Q: An arginine sits in a loop of the target, close to an aspartate. The protein is a putative bacterial metallo-hydrolase, paired here with a 76-residue minibinder.

Target: MILDGFSVGSIDANCFIVGCEETKEAVVIDPGAEGGRILKRIASLGLKVKYIILTHGHIDHIGALDEVQRGTGAKVLIHAEDAGMLTDAGKNLSTYVGPAAKMRAPDQLLKDGDIVKFGKETMEVIHTPGHTKGGISLKCGPDVIFSGDTLFAGSVGRSDFPGGSHTQLIESIKKKLLQFPPETNVYPGHGPATTIGMEKRYNPFLIF

Starting binder: MRRVKDLEDLARAFRKQALRRMTSYFGFSLESPDDLTIEALDRLLRLVKGDPAAVEFFSAMKKAFEILLRMLEEEQ

Predicted starting complex, target first:
Amino acid sequence: MILDGFSVGSIDANCFIVGCEETKEAVVIDPGAEGGRILKRIASLGLKVKYIILTHGHIDHIGALDEVQRGTGAKVLIHAEDAGMLTDAGKNLSTYVGPAAKMRAPDQLLKDGDIVKFGKETMEVIHTPGHTKGGISLKCGPDVIFSGDTLFAGSVGRSDFPGGSHTQLIESIKKKLLQFPPETNVYPGHGPATTIGMEKRYNPFLIF
Amino acid sequence: MRRVKDLEDLARAFRKQALRRMTSYFGFSLESPDDLTIEALDRLLRLVKGDPAAVEFFSAMKKAFEILLRMLEEEQ
């Protein structure tokens, strides 16, 4: 499995490129900004992006959506509960960080338990609401989770934006993410990678 | 071992993120992450008193910070 991750934009949102080594089919997760850089990275890896998957609909994760979609021809996937955020500048919070921004509509709506296939790789959609209503995490292979803005190294997502709930967020993490093996790698929407084991033991939002 | 260093790094990251969250909500923040204290968070909670979602979130942030400070003390 090819996995390339880097931070983009002024808020340092993580973008991930995940590819099947055999087929070169790939997914882009959260093209938040710097679309030209993302496209150049895809090309240098020799990948054919089939899907753009959005962990949630906030502007720092979707800001380069249209540019990356045009450059790849990929289908855009988001959870049904966040779909309206792509086309609504108030809901995606672009008005809080700059000019109002409106992105394209999604091609396909995701639900909990959906499987996205690219080459010989799969991602399982895990509905983890609380940061947004349609926030998702993506389980890939035996030991990788992309947590979006649900679980961070030593922290959790904000829940004070519209559609947020701290109680719901903590429930999502404890019931759906902390049940994975301790060695499971977590790649969050912001900040460094971590593991389920590290967060179970040391995360101050979770250990009480 | 590196347990104390890992917790210190965690505390530094927590403080920076807390200031970013304050700036996002209030339009202002503390001058330095090192100025974050439980007393500062108590004052913050009074400022968000009329916003139930913000009270819930910032209360959770205060509780998490108290736990993190206790963890650091226990590892010293």

What kind of evidence is there?

A: Every structure and outcome is a computed prediction, with no assay behind it. Each variant carries one binder mutation and is compared with the incumbent, the best design so far.

Q: Would you expect Phe57 to Arg to loosen the binder's hold?

A: Yes, the predicted hold loosens. Phe57, in helix 3, packs against the target's Arg158 and Asp160, and the variant has no reliable placement. Arginine probably sacrifices flat packing while bringing like charge near Arg158.

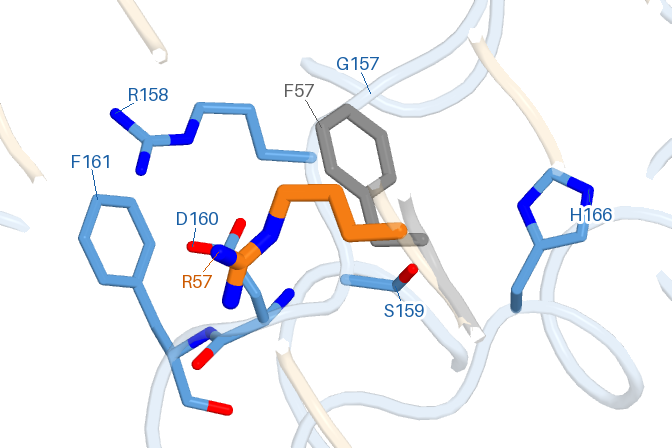
Phe57 to Arg overlaid on the earlier pose near Arg158 and Asp160, with the old side chain gray, the new one orange and target residues blue. In every panel, a dashed line is a polar contact in that particular model; the text goes by what most predictions agree on, which may be fewer bonds.

Q: Does the Tyr25 to Glu variant hold on as well as before?

A: No, it is predicted to hold less well. This loop tyrosine grazes the target's Arg158 and Asp160; with glutamate, the docking becomes uncertain. Repulsion from Asp160 is a plausible cause.

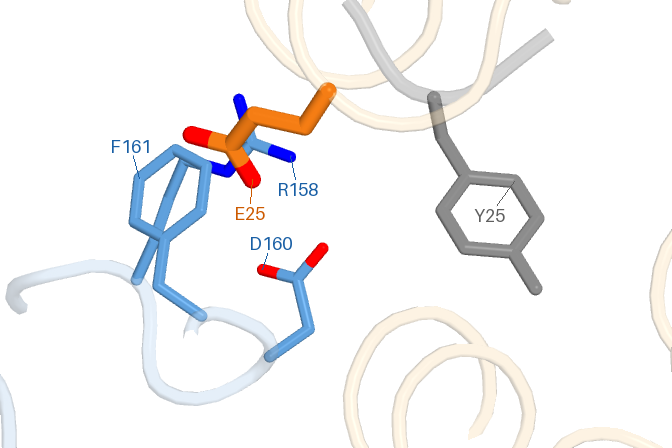
Tyr25 to Glu overlaid on the earlier pose, beside Arg158, Asp160 and Phe161.

Q: Say Ala53 becomes Asp. Gain, loss or no real change?

A: A predicted loss. Ala53, in helix 3, lies at the edge of the target's Asp160, and the variant finds no dependable pose. Again, two neighboring acids may repel.

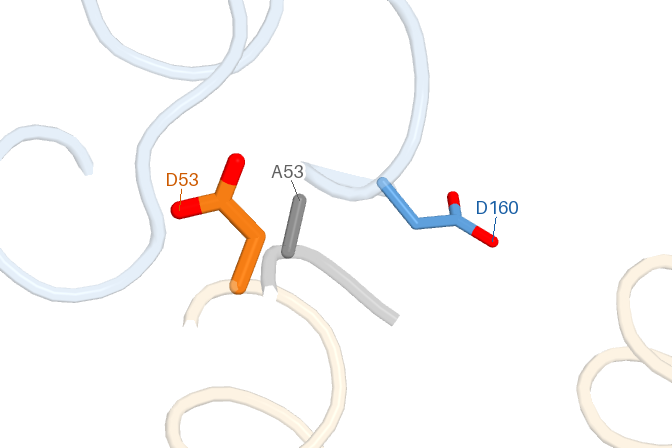
Ala53 to Asp beside the target's Asp160.

Q: Does Arg3 to Lys cost affinity?

A: No, predicted affinity rises, and this becomes the incumbent. Arg3, in the N-terminal loop, sits near the target's Arg201, whereas lysine only brushes Tyr202. Easing that repulsion may help. Elsewhere, the binder's Ala53 gains packing on Asp160 and its Met71 loses Tyr202.

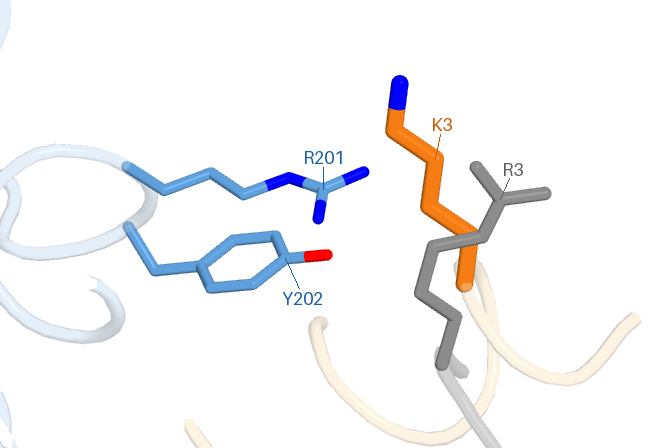
Arg3 to Lys with the target's Arg201 and Tyr202.

Q: Would Lys5 to Glu be preferred over the incumbent?

A: Yes, it is predicted to bind far better and is carried forward. Neither residue at this loop position touches the target consistently, so contacts do not explain the gain.

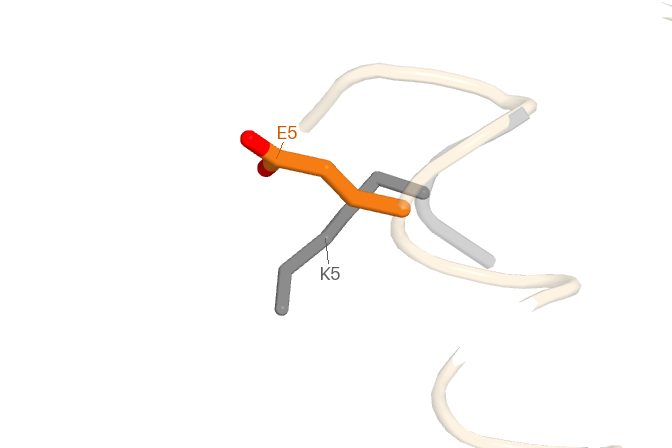
Lys5 to Glu, with no target residue near enough to draw.

Q: Should Ile67 to Leu weaken the grip?

A: Yes, the modelled grip weakens sharply. Ile67, in helix 3, nestles against the target's Pro204, Ile207 and Phe208, but leucine leaves no trustworthy pose. Both are hydrophobic and equal in size, so the branching probably matters.

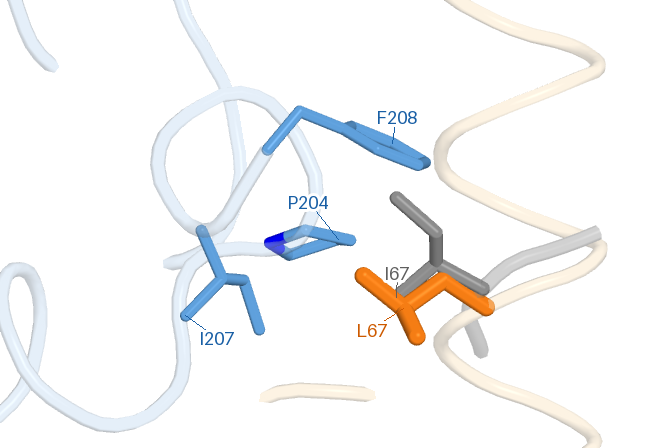
Ile67 to Leu against the target's Pro204, Ile207 and Phe208.

Q: With Ala54 to Leu, does the binder hold on as well?

A: No, its predicted hold is far weaker. Ala54, in helix 3, only skims the target's Asp160, and the variant cannot be placed confidently. A branched, greasy side chain may suit that charged neighbor poorly.

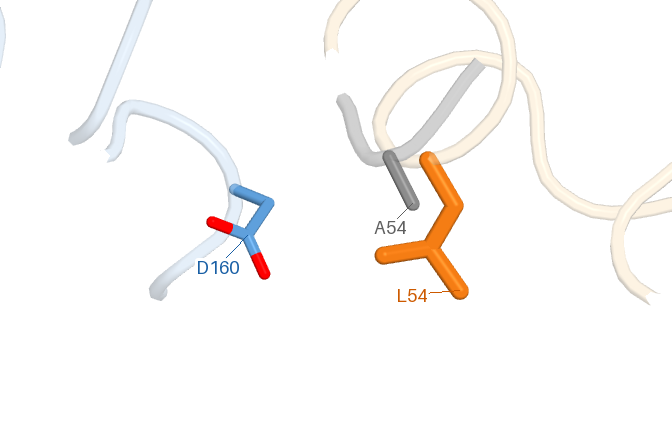
Ala54 to Leu near the target's Asp160.

Q: Suppose Ala64 becomes Trp. Gain, loss or neither?

A: A large predicted loss. Ala64 rests on the target's Pro204 and Phe205, and tryptophan yields no convincing complex. Helix 3 probably lies too close here to admit a double ring.

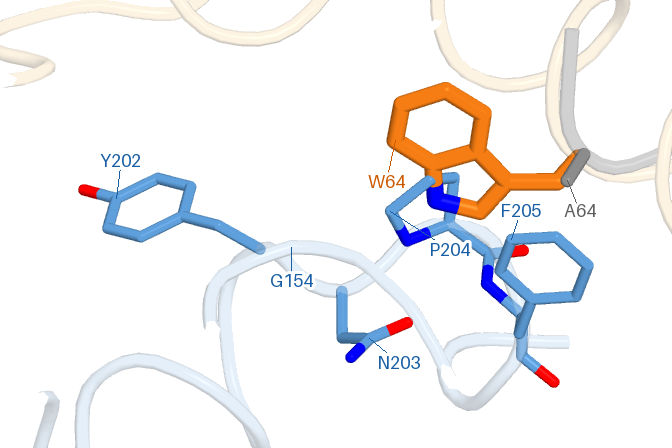
Ala64 to Trp overlaid on the earlier pose, near Pro204 and Phe205.

Q: Does the Arg21 to Gln variant lose affinity?

A: No, computed affinity rises greatly, making it the incumbent. In helix 1, glutamine retains arginine's hydrogen bond to the target's Val156 backbone and its packing on Arg158, but drops the bond to Ser155. Removing positive charge beside Arg158 may be the benefit.

The pose also shifts. The binder's Met1 now packs on the target's Gly5, Asn14 and Phe16, while its Gln17 loses a hydrogen bond to Ser155 and its Glu56 loses those to the His166 and Thr167 backbone.

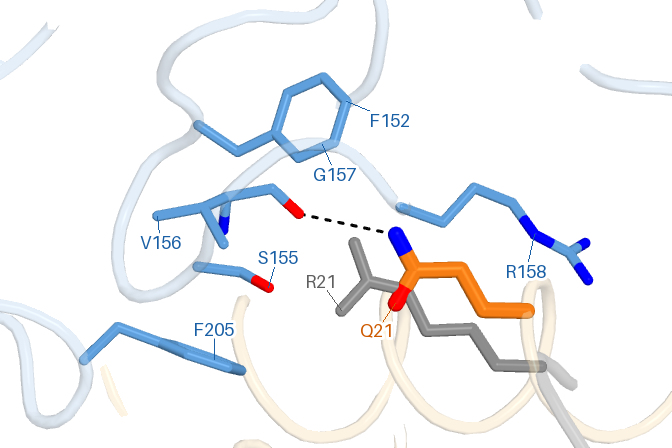
Arg21 to Gln with the target's Ser155, Val156 and Arg158.

Q: Is Leu10 to Met preferable to the incumbent?

A: No, the incumbent is predicted to bind better. Leu10, in helix 1, packs on the target's Gly154 and Tyr202. Methionine keeps both and adds Met198, which the binder's Asp6 also reaches. However, the binder's Met1 loses Gly5, Asn14 and Phe16, which may outweigh those additions.

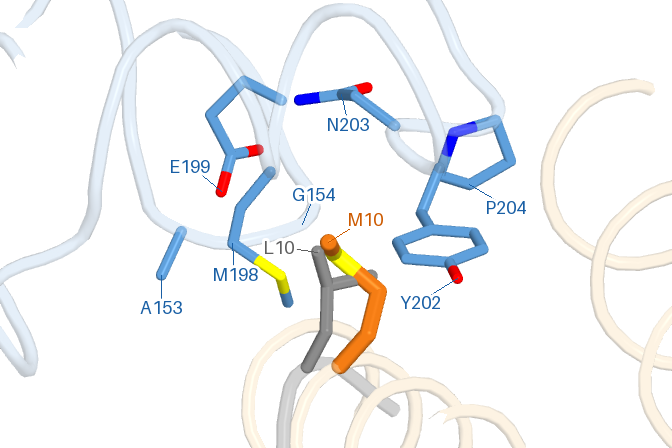
Leu10 to Met among the target's Gly154, Met198 and Tyr202.

Q: Would you expect Ala60 to Ile to loosen the hold?

A: No, the predicted hold is about the same, so alanine stays. Both residues pack from helix 3 onto the target's His166 and Phe205, suggesting room to spare. The binder's Arg20 gains a hydrogen bond to the Ile11 backbone, while its Gln17 loses one to the His190 backbone and its Glu56 leaves His166.

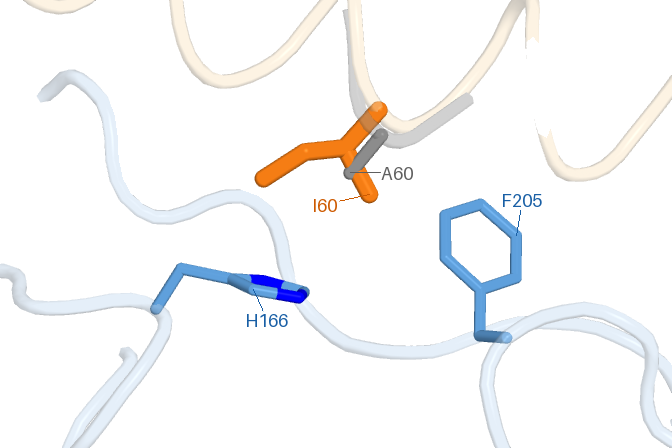
Ala60 to Ile beside the target's His166 and Phe205.

Q: Does Ala54 to Arg hold on as well as the incumbent?

A: Yes, about as well in the prediction, and it is not adopted. Arginine forms a salt bridge with the target's Asp160, which alanine hardly reaches. The binder's Tyr25 trades its hydrogen bond to Asp160 for packing on Tyr96, Val97 and Phe161. Size alone seems not to explain leucine's earlier result, though that was a different incumbent.

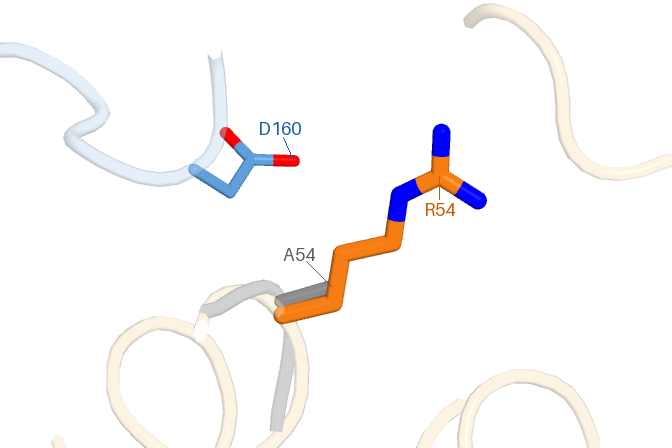
Ala54 to Arg beside the target's Asp160.

Q: Say Arg20 becomes Tyr. Gain, loss or no real change?

A: No real predicted change, so arginine remains. Arg20, in helix 1, packs on the target's Ile11 and His190; tyrosine instead hydrogen-bonds to Asp12. The binder's Gln17 and Gln21 lose their bonds to the target's backbone, so the new contact may merely compensate.

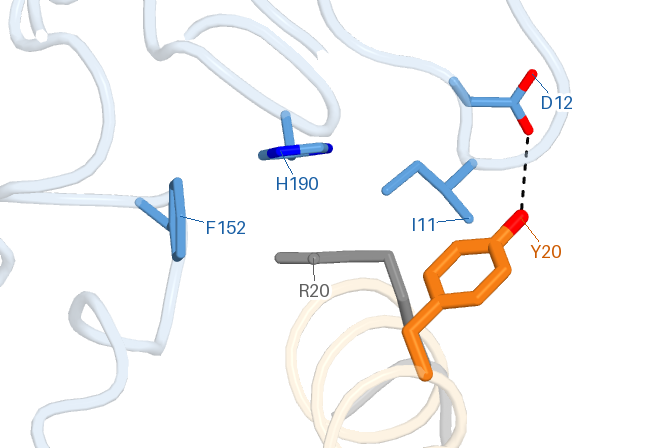
Arg20 to Tyr with the target's Ile11, Asp12 and His190.

Q: Is affinity lost with Leu7 to Met?

A: No, modelled affinity is preserved, and the incumbent stands. Either side chain packs from helix 1 onto the target's Tyr202, which seems to accept both hydrophobic shapes. The binder's Lys63 loses touch with Phe208 at no evident cost.

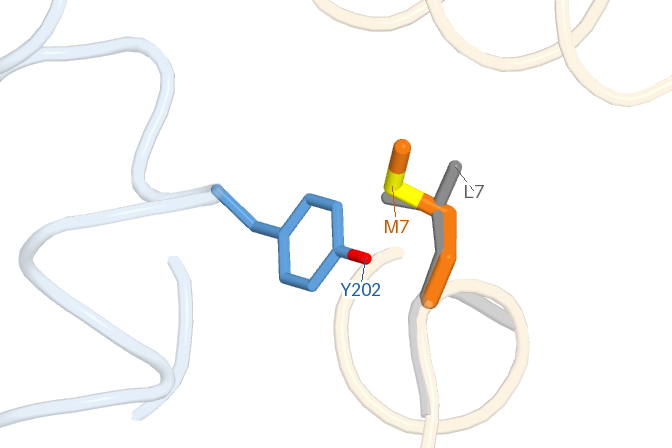
Leu7 to Met against the target's Tyr202.

Q: Would Tyr25 to Ile be favored over the incumbent?

A: No, neither is predicted to bind better, so tyrosine stays. It now hydrogen-bonds to the target's Asp160, while isoleucine only grazes Arg158 and Asp160. The binder's Ala54 and acidic Asp51 also move toward Asp160. The bond looks dispensable, suggesting that glutamate's earlier trouble came from its charge.

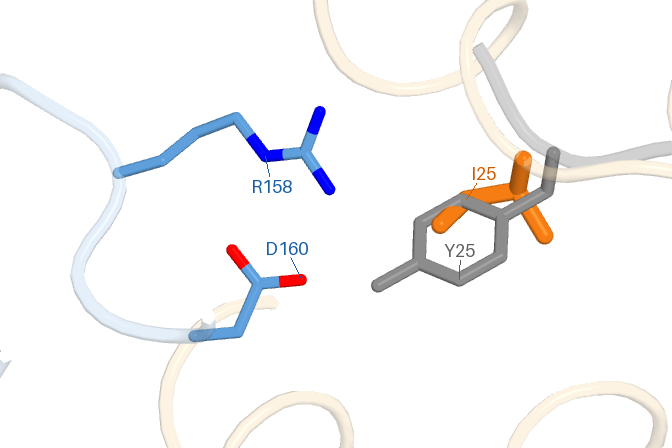
Tyr25 to Ile near the target's Arg158 and Asp160.

Q: Should Gln21 to Asp slacken the hold?

A: No, the computed hold is essentially unchanged, and glutamine is kept. Aspartate still packs on the target's Arg158, exchanging the Val156 bond for a salt bridge and a backbone hydrogen bond with Arg158. The binder's Gln17 loses its His190 bond. Shedding the original positive charge apparently matters more than adding a negative one.

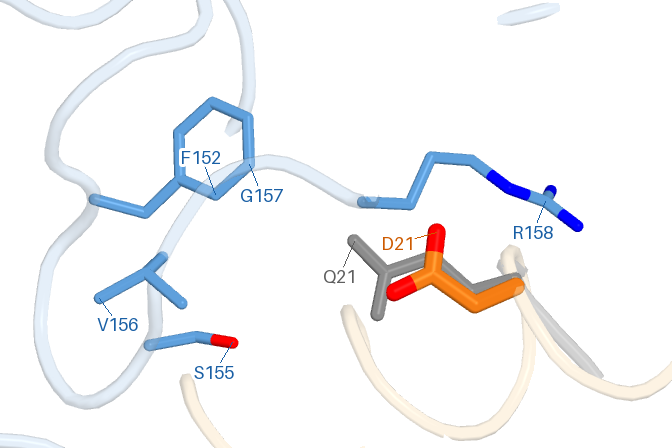
Gln21 to Asp with the target's Val156 and Arg158.

Q: Does the Lys3 to Ile variant hold on as well as before?

A: Yes, it is predicted to hold about equally, and lysine remains. In the current pose, Lys3 hydrogen-bonds to the target's Asn185 and packs on Ala193, Thr194 and Thr195. Isoleucine keeps only Ala193 and Thr194, so lysine's charge and hydrogen bond seem optional.

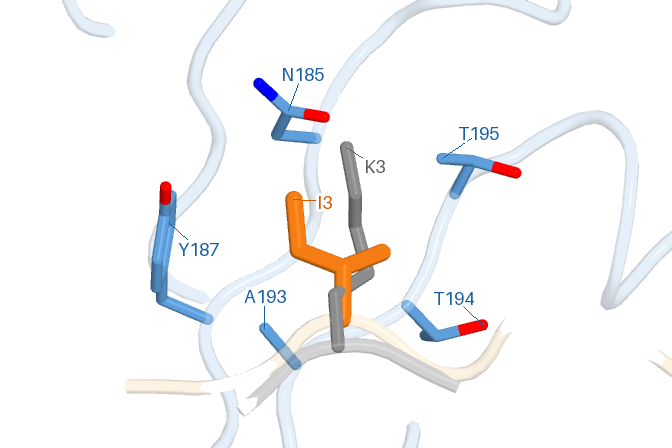
Lys3 to Ile near the target's Asn185, Ala193, Thr194 and Thr195.

Q: Which design is best overall?

A: The one combining Arg3 to Lys, Lys5 to Glu and Arg21 to Gln. It has a confidently modelled interface and is predicted to bind far better than the start.

Final binder: MRKVEDLEDLARAFRKQALRQMTSYFGFSLESPDDLTIEALDRLLRLVKGDPAAVEFFSAMKKAFEILLRMLEEEQ

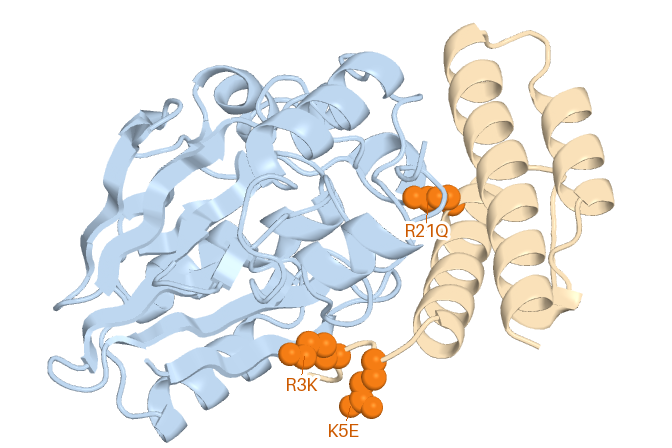
The final complex, with the target pale blue, the binder pale orange and the mutated side chains as orange spheres.

Q: What does this target want from a binder?

A: The predictions favor close hydrophobic packing on the target's Pro204, Phe205, Ile207 and Phe208, with a small binder residue at 64 and isoleucine at 67. Leu10 suits the target's Gly154 and Tyr202, while binder positions 7 and 60 allow some hydrophobic variation.

Around the target's Arg158 and Asp160, they favor phenylalanine at binder position 57 and glutamine or aspartate at 21. The N-terminal loop lies along the target's Ala193 and does well with lysine or isoleucine at 3 and, for unclear reasons, glutamate at 5.

They disfavor arginine at 3, 21 and 57, acids at 25 and 53, methionine at 10, leucine at 54 and 67, and tryptophan at 64. New salt bridges bring no clear predicted gain here, so preserving snug packing and avoiding like charges come first.